# Side-chain swaps in a nanobody against an immunity protein 63 domain

The target is the immunity protein 63 domain-containing protein from Chryseotalea sp. WA131a.

Target sequence, possibly a single domain: MPTLNPDDLQKRLVTKLRKVNGDIELLPEINHSNDFAKPFIELDGHGYNYVCRERGEEIFRKMPFDIDELLYEVFDNLTFEMATKWEVQNRKENEDFRLQLFAKQVDLMTTINADFGQRINNKLQRILKFQPLTS

Starting nanobody, numbered sequentially rather than by an antibody scheme: QVQLVESGGGLVQPGGSLRLSCAASGFKLSVYIVNWYRQVPGQGLEWVTSILRDGRTSYADSVKGRFTVSRDNPKSTVSLQMNSLKPEDTGVYYCMAFSNQSGGIEHWGQGTQVTVSS

The two are predicted to dock like this:
């Protein structure tokens, strides 16, 4: 399946990041791999790849079927980064930190795309239900 | 096998220092945030400090200025330098690595005892 060319993909990424006032430095590079654990995008004969490597080891590789699934995976990661930065500045010491973190991530994803918001919320609520942070 | 292991605890006099280590094996810490908690037996966990994937840190008020957290992603370790220790710092210290990738993954260490007493 043909992929968007790198310039058009970059425009899509920038447009979505700007909806949440995100730092442009958060964006993954396209077709420029790295080995220091910043995820990047590869476009190849398979299609889209969202890849993370560190010191010669592949930490993850996701192969989204189309552009919408690539964008979901990218912004799942970026909004997690943004939400963690916000949460540590707003942490309530007597509360499970994931409550504020997840609520913030859902808000960011919803602002980017309502369907992304619903999908991430379902994922994150399952995490809280089946992996409670207890003391 | 995937493990997160704390080390470096022990007995120290008030005013002393300890350095705890949290080491991951079987996975890379670089995509995780890491929290330190401590627990006195019979009480809940108390958050101590966090270090984000990019190295940004945050500390509980009770330890600010005395504790310093750092990470070494290539070695898959996080260190907690504890200076000017007080008896109220006594407890079991746990590191916890968290990421919401792959359905939300939490890794907990089994804890290391820190005792501050004369």
């Amino acid at each position: 399946m043909p992929t968007l060319n790198p310039d058009d993909l970059q425009k899509r990424l920038v447009t979505k990041l700007r909806k949440v006032n995100g730092d442009i430095e958060l964006l993954p590079e396209i077709n420029h791999s790295n080995d220091f654990a910043k995820p990047f995008i590869e476009l190849d004969g398979h299609g889209y790849n969202y890849v993370c490597r560190e010191r010669g080891e592949e930490i993850f590789r996701k192969m989204p079927f189309d552009i919408d699934e690539l964008l979901y995976e990218v912004f799942d990661n970026l909004t997690f980064e943004m939400a963690t930065k916000w949460e540590v500045q707003n942490r309530k010491e007597n509360e499970d930190f994931r409550l504020q973190l997840f609520a913030k991530q859902v808000d960011l994803m919803t602002t980017i795309n309502a369907d992304f918001g619903q999908r991430i919320n379902n994922k994150l609520q399952r995490i809280l239900k089946f992996q409670p942070l207890t003391s | 096998q995937v493990q997160l292991v704390e080390s470096g605890g022990g007995l120290v006099q008030p005013g002393g220092s300890l350095r705890l280590s949290c080491a991951a094996s079987g996975f890379k810490l670089s995509v995780y945030i890491v929290n330190w908690y401590r627990q006195v037996p019979g009480q809940g966990l108390e958050w101590v400090t966090s270090i984000l994937r990019d190295g940004r840190t945050s500390y509980a008020d009770s330890v600010k200025g005395r504790f310093t957290v750092s990470r070494d992603n290539p070695k898959s370790t996080v260190s907690l330098q504890m200076n000017s220790l007080k008896p109220e710092d006594t407890g079991v210290y746990y590191c916890m690595a968290f990421s919401n990738q792959s359905g939300g993954i939490e890794h907990w260490g089994q804890g290391t005892q820190v005792t501050v007493s004369s």

All structures and binding outcomes here are computed predictions, not experimental measurements.

## Variant 1: S58N and Q101R

Swapping the binder's S to N at position 58 (CDR2) and Q to R at position 101 (CDR3) is predicted to weaken binding. N58 keeps serine's packing and backbone hydrogen bond with target V88. R101 still lies against target F60 but lacks glutamine's hydrogen bond to N77, which may be the cost. The starting design remains the template, the best design so far.

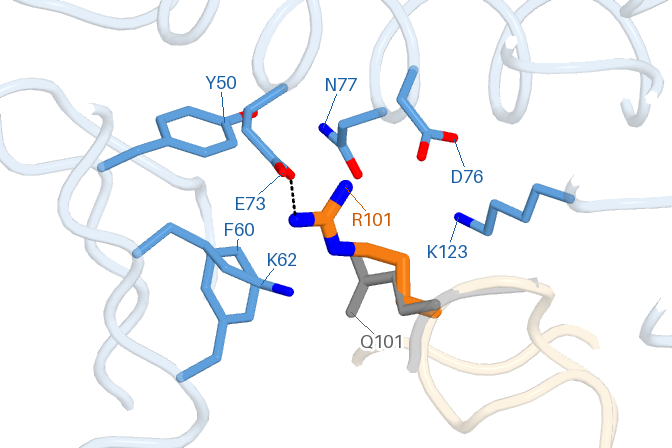
Q to R at position 101 near target F60 and N77, with the old side chain gray, the new one orange and target residues blue. Dashes in these pictures mark polar contacts in a single prediction; some don't hold up in repeat predictions, and the text doesn't count them.

## Variant 2: S50N and D54A

Two CDR2 swaps, S to N at position 50 and D to A at position 54, are predicted to be strongly deleterious. In the template, S50 hydrogen-bonds to target R91, while D54 forms a salt bridge with target K85 despite sitting near the like-charged E81. The variant cannot be placed reliably on the target, so disruption of those polar links is only a possible cause. Neither swap is kept.

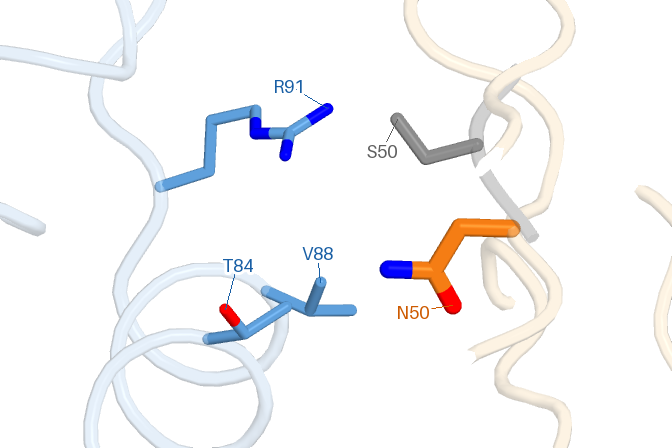
S to N at position 50, with target T84, V88 and R91.

## Variant 3: Q101R and G104Y

With Q to R at position 101 and G to Y at position 104, both in CDR3, the nanobody is predicted to bind better. Glycine's backbone hydrogen bond to target Q131 gives way to a tyrosine ring resting on the hydrophobic target residues F80, F102 and I127. R101 now forms a salt bridge with target E81, hydrogen-bonds to the A37 backbone and contacts P39 and F60.

The same arginine reaches only F60 in variant 1, so the tyrosine may help seat the loop, though neither swap is tested alone. This variant becomes the template.

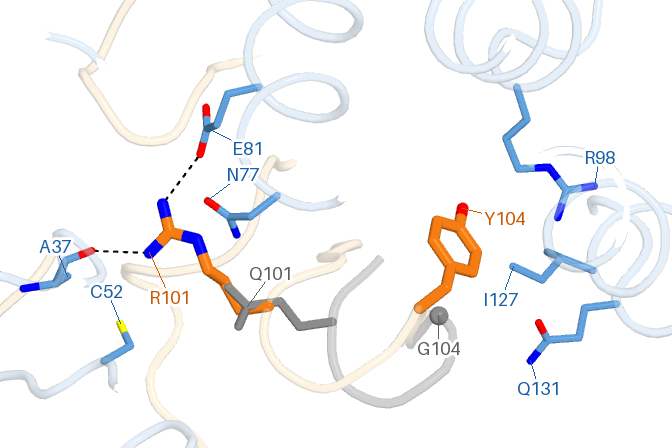
Q to R at position 101 and G to Y at position 104 near target A37, E81 and I127, with the old binder laid onto the new pose.

## Variant 4: R56I and S102G

After R to I at position 56 (CDR2) and S to G at position 102 (CDR3), the modelled interface improves. R56 holds a positive charge near target K85, whereas isoleucine packs against that lysine, plausibly replacing repulsion with nonpolar contact. Position 102 only grazes the target around F60, as either serine or glycine. Both swaps enter the template, their separate contributions unknown.

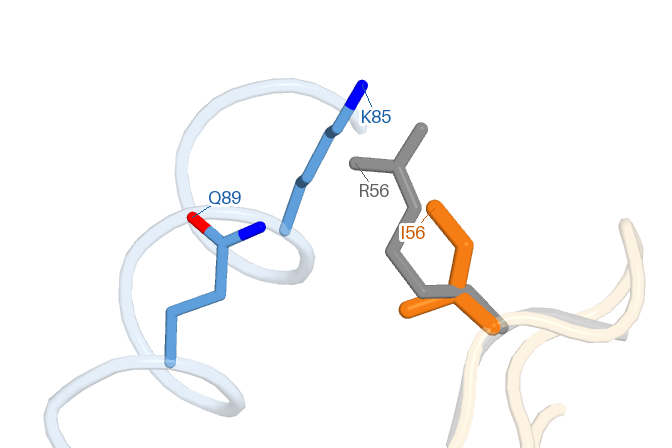
R to I at position 56, beside target K85 and Q89.

## Variant 5: K28R, V31A and Y104V

This variant combines K to R at position 28 and V to A at position 31, in CDR1, with Y to V at position 104. The predicted effect is strongly negative. R28 loses lysine's salt bridge to target E57 yet stays near the positive R55, and A31 gives up an already faint contact. V104 retains target F102 and I127 but no longer reaches F80. Binder R101 also loses its bridge to target E81, so several losses may add up. The template stands.

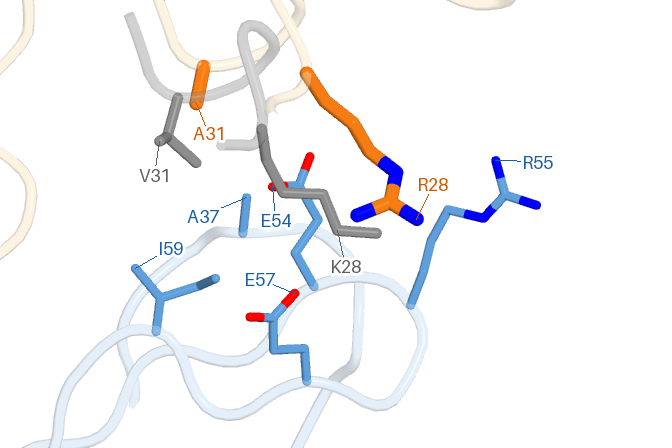
K to R at position 28 and V to A at position 31, facing target E54, R55, E57 and I59.

## Variant 6: S30A and G102A

Changing S to A at position 30 (CDR1) and G to A at position 102 is predicted to be neutral. A30 touches target E54 in place of serine's hydrogen bond, and A102 remains at the fringe, near target I59 and F60. That hydrogen bond therefore appears dispensable. The swaps are not carried forward.

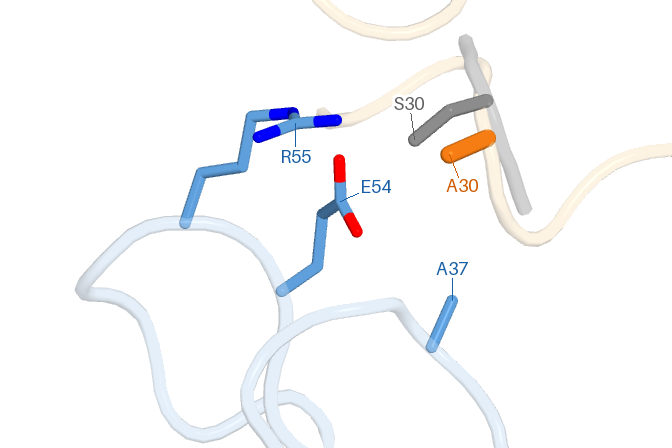
S to A at position 30, with target A37, E54 and R55.

## Variant 7: S30T, L52M and Y104D

With S to T at position 30, L to M at position 52 (CDR2) and Y to D at position 104, the modelled interface deteriorates sharply. T30 preserves the hydrogen bond to target E54, and M52 keeps target K85 and V88 while adding T84. D104, however, makes no lasting contact, and binder R101 lets go of target A37 and P39. A likely reason is that a short, charged side chain suits the hydrophobic patch poorly. The template is unchanged.

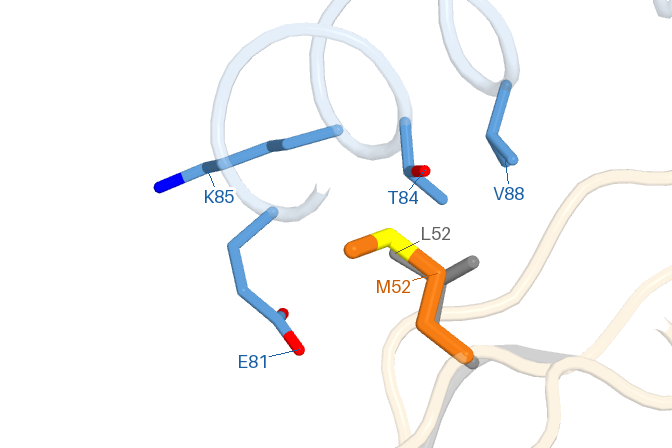
L to M at position 52, beside target T84, K85 and V88.

## Variant 8: K28T, I33A and S58N

Together, K to T at position 28, I to A at position 33 (CDR1) and S to N at position 58 are predicted to strengthen binding. T28 stays against target I59, shedding both the salt bridge to E57 and the like-charge approach to R55. A33 withdraws from target T84, which binder L52 and F98 now contact instead. N58 engages target V88 just as serine does.

Relief of repulsion or closer seating on the target helix could explain the gain, but no swap is isolated. All three join the template.

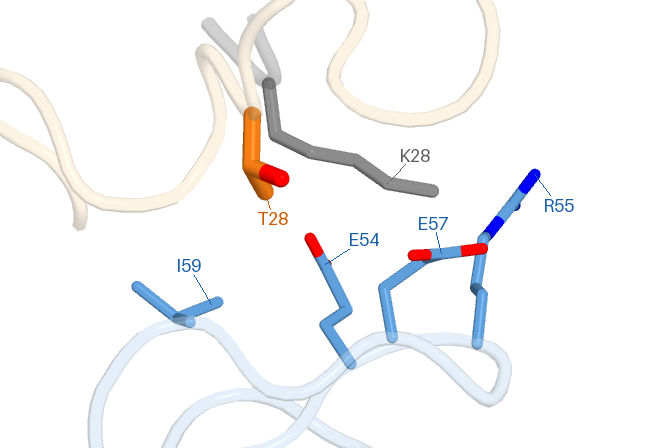
K to T at position 28, near target R55, E57 and I59.

## Variant 9: R53K, I56L and Y59F

Three CDR2 swaps, R to K at position 53, I to L at position 56 and Y to F at position 59, leave predicted binding about the same. K53 maintains the salt bridge to target E81, and F59, like tyrosine, only brushes target E93. L56 extends from target K85 to V88 and Q89 without evident net benefit. Each swap largely preserves the side chain's character, and the template is retained.

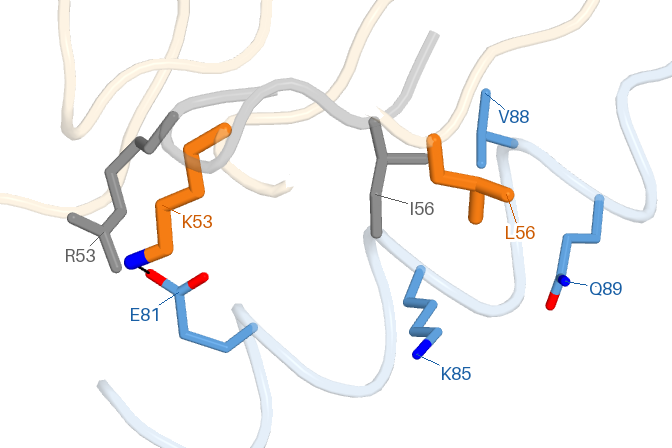
I to L at position 56 and R to K at position 53, with target E81, K85, V88 and Q89.

## Variant 10: S30K and Y104W

A variant carrying S to K at position 30 and Y to W at position 104 is predicted to bind worse. K30 trades the hydrogen bond to target E54 for one to the F36 backbone. W104 covers tyrosine's patch and adds target R98. Meanwhile, binder T28 leaves target I59, and R101 loses its bond to the target A37 backbone. The bulkier residues may displace their neighbours, and both are dropped.

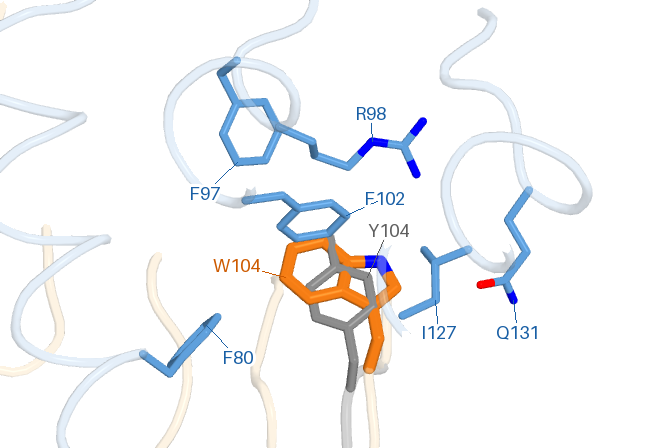
Y to W at position 104, among target F80, R98, F102 and I127.

## Variant 11: T28I and N100I

For T to I at position 28 and N to I at position 100 (CDR3), the predicted effect is neutral. I28 spreads from target I59 onto E54 and E57. I100 touches target T84, giving up asparagine's hydrogen bonds to D76 and contact with F80. Binder R53 also loses its bridge to target E81. Added packing may offset the missing polar links, and the template stays.

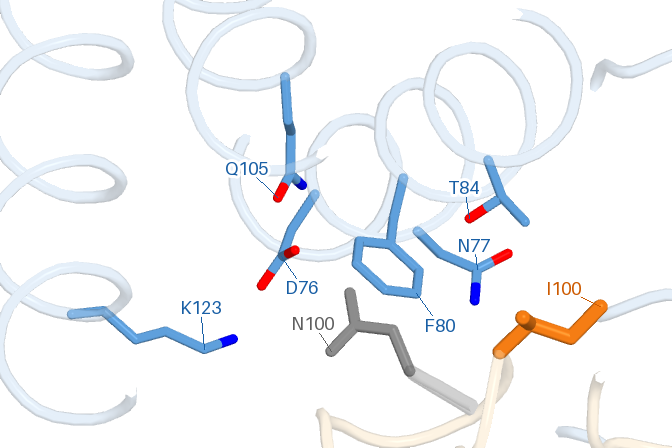
N to I at position 100, with target D76, F80 and T84.

## Variant 12: I56L and I105T

Swapping I to L at position 56 and I to T at position 105 (CDR3) makes little difference to modelled binding. Leucine again adds target V88 and Q89 to the K85 contact, while neither residue at 105 steadily meets the target. As in variant 9, leucine and isoleucine seem interchangeable at 56. The template keeps both isoleucines.

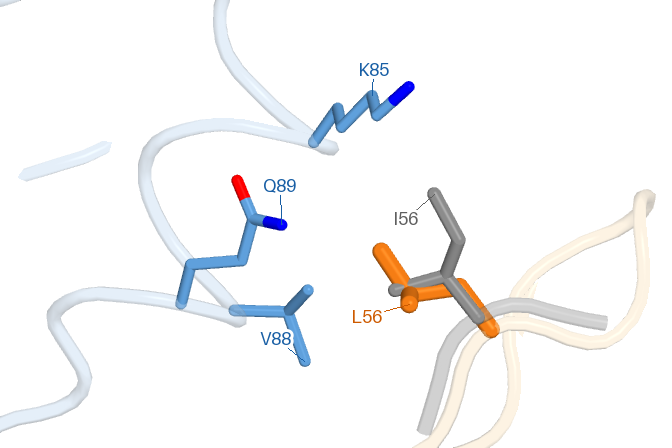
I to L at position 56, beside target K85, V88 and Q89.

## Variant 13: L52Q and N100D

Pairing L to Q at position 52 with N to D at position 100 is predicted to weaken binding greatly. The nanobody adopts a different pose, in which Q52 lacks leucine's contacts with target T84, K85 and V88. D100 keeps target F80 but no longer hydrogen-bonds to D76. Variant 11 tolerates losing those bonds, so the likelier causes are lost hydrophobic packing at 52 or a new negative charge near target D76. The pair is discarded.

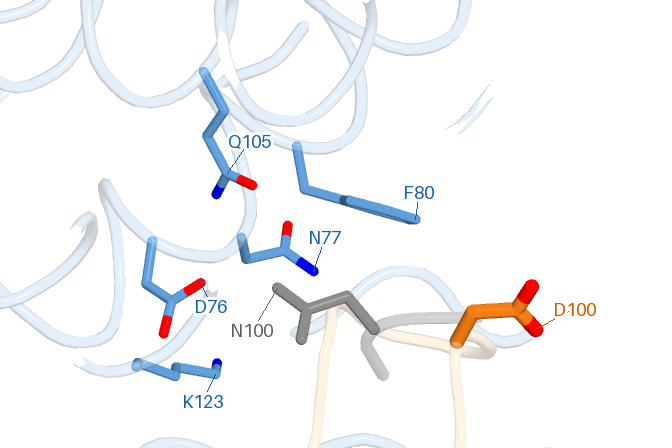
N to D at position 100, near target D76, N77 and F80.

## Variant 14: N58I and Y104N

The combination of N to I at position 58 and Y to N at position 104 is predicted to be deleterious. I58 lies against target V88 and R91, but its side chain cannot hydrogen-bond to the V88 backbone. N104, small and polar, leaves target F80, F102 and I127, and binder F98 loses target T84 and L101. Either swap could contribute, and neither is adopted.

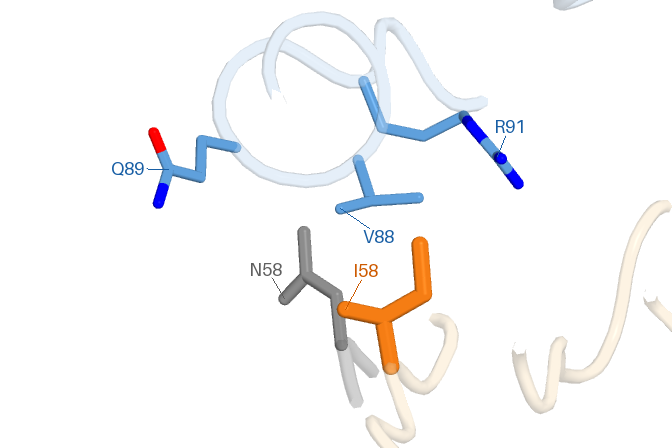
N to I at position 58, with target V88, Q89 and R91.

## Variant 15: S50D and F98A

With S to D at position 50 and F to A at position 98 (CDR3), the design is predicted to bind far worse. D50 turns the hydrogen bond with target R91 into a salt bridge. A98 loses all of phenylalanine's packing against target F80, T84, F97 and L101, and the pose shifts. Removing a ring from this largely nonpolar surface probably outweighs the new charge pair, although aspartate may carry its own cost. The template holds.

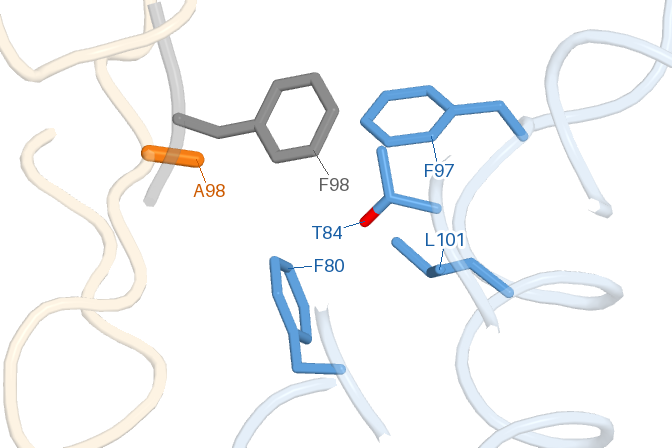
F to A at position 98, among target F80, T84, F97 and L101.

## Variant 16: N35V, S50T and G102T

Here the swaps are N to V at position 35 (CDR1), S to T at position 50 and G to T at position 102, and the modelled interface deteriorates. V35 packs against target F97, which asparagine only skims. T50 keeps the hydrogen bond to target R91 and adds V88. T102 has no stable contact, and binder F98 exchanges target T84 for R98 and F102. These contacts do not clearly explain the decline. The swaps are set aside.

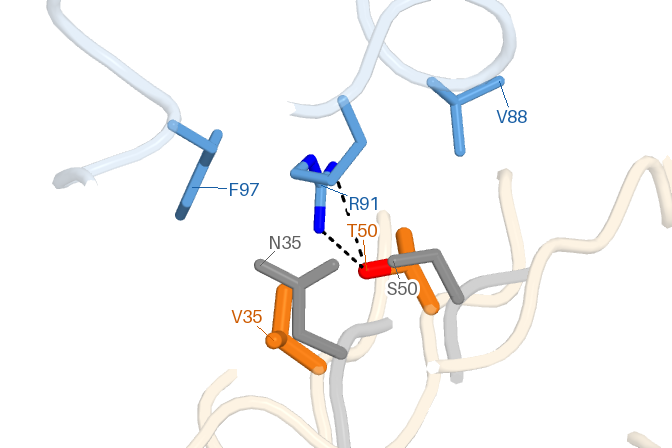
S to T at position 50 and N to V at position 35, with target V88, R91 and F97.

## The final template

Variant 8 is the best design overall, carrying T28, A33, I56, N58, R101, G102 and Y104 from variants 3, 4 and 8. It is predicted to bind far better than the starting nanobody, and its interface is modelled with confidence.

Final sequence: QVQLVESGGGLVQPGGSLRLSCAASGFTLSVYAVNWYRQVPGQGLEWVTSILRDGITNYADSVKGRFTVSRDNPKSTVSLQMNSLKPEDTGVYYCMAFSNRGGYIEHWGQGTQVTVSS

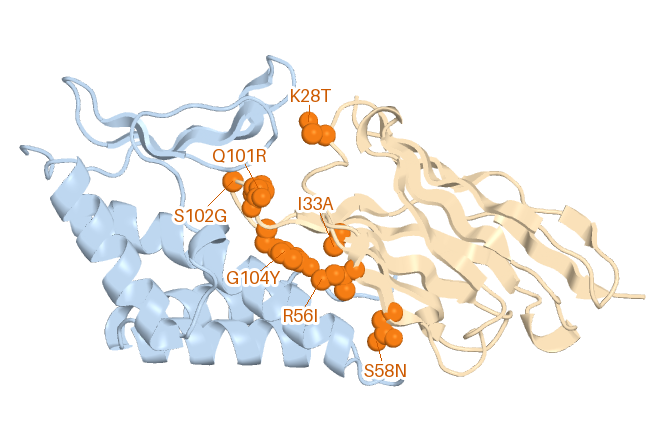
The whole final complex, with the target pale blue, the binder pale orange and side chains that differ from the start as orange spheres.

## What this target wants from a binder

Because every variant combines swaps, preferences at single positions are inferences. The predictions favor aromatic CDR3 residues around target F80: binder F98 toward target F97 and L101, and binder Y104 toward target F102 and I127. Along the target helix bearing T84, K85 and V88, they favor nonpolar CDR2 residues, with leucine at 52 and isoleucine or leucine at 56.

Polar contacts surround this core. Binder R101 and either arginine or lysine at 53 pair with target E81, S50 hydrogen-bonds to target R91, and N58 to the target V88 backbone. Uncharged threonine or isoleucine suits position 28, and small residues suit 30 and 102. Binder W47, M96 and E106 also contact the target but remain untested.

The predictions disfavor variants that remove the ring at 98 or 104, put a polar residue at 52, or replace S50. They also suggest avoiding like charges beside target R55, D76 and K85. Extra bulk can add contacts without improving predicted binding.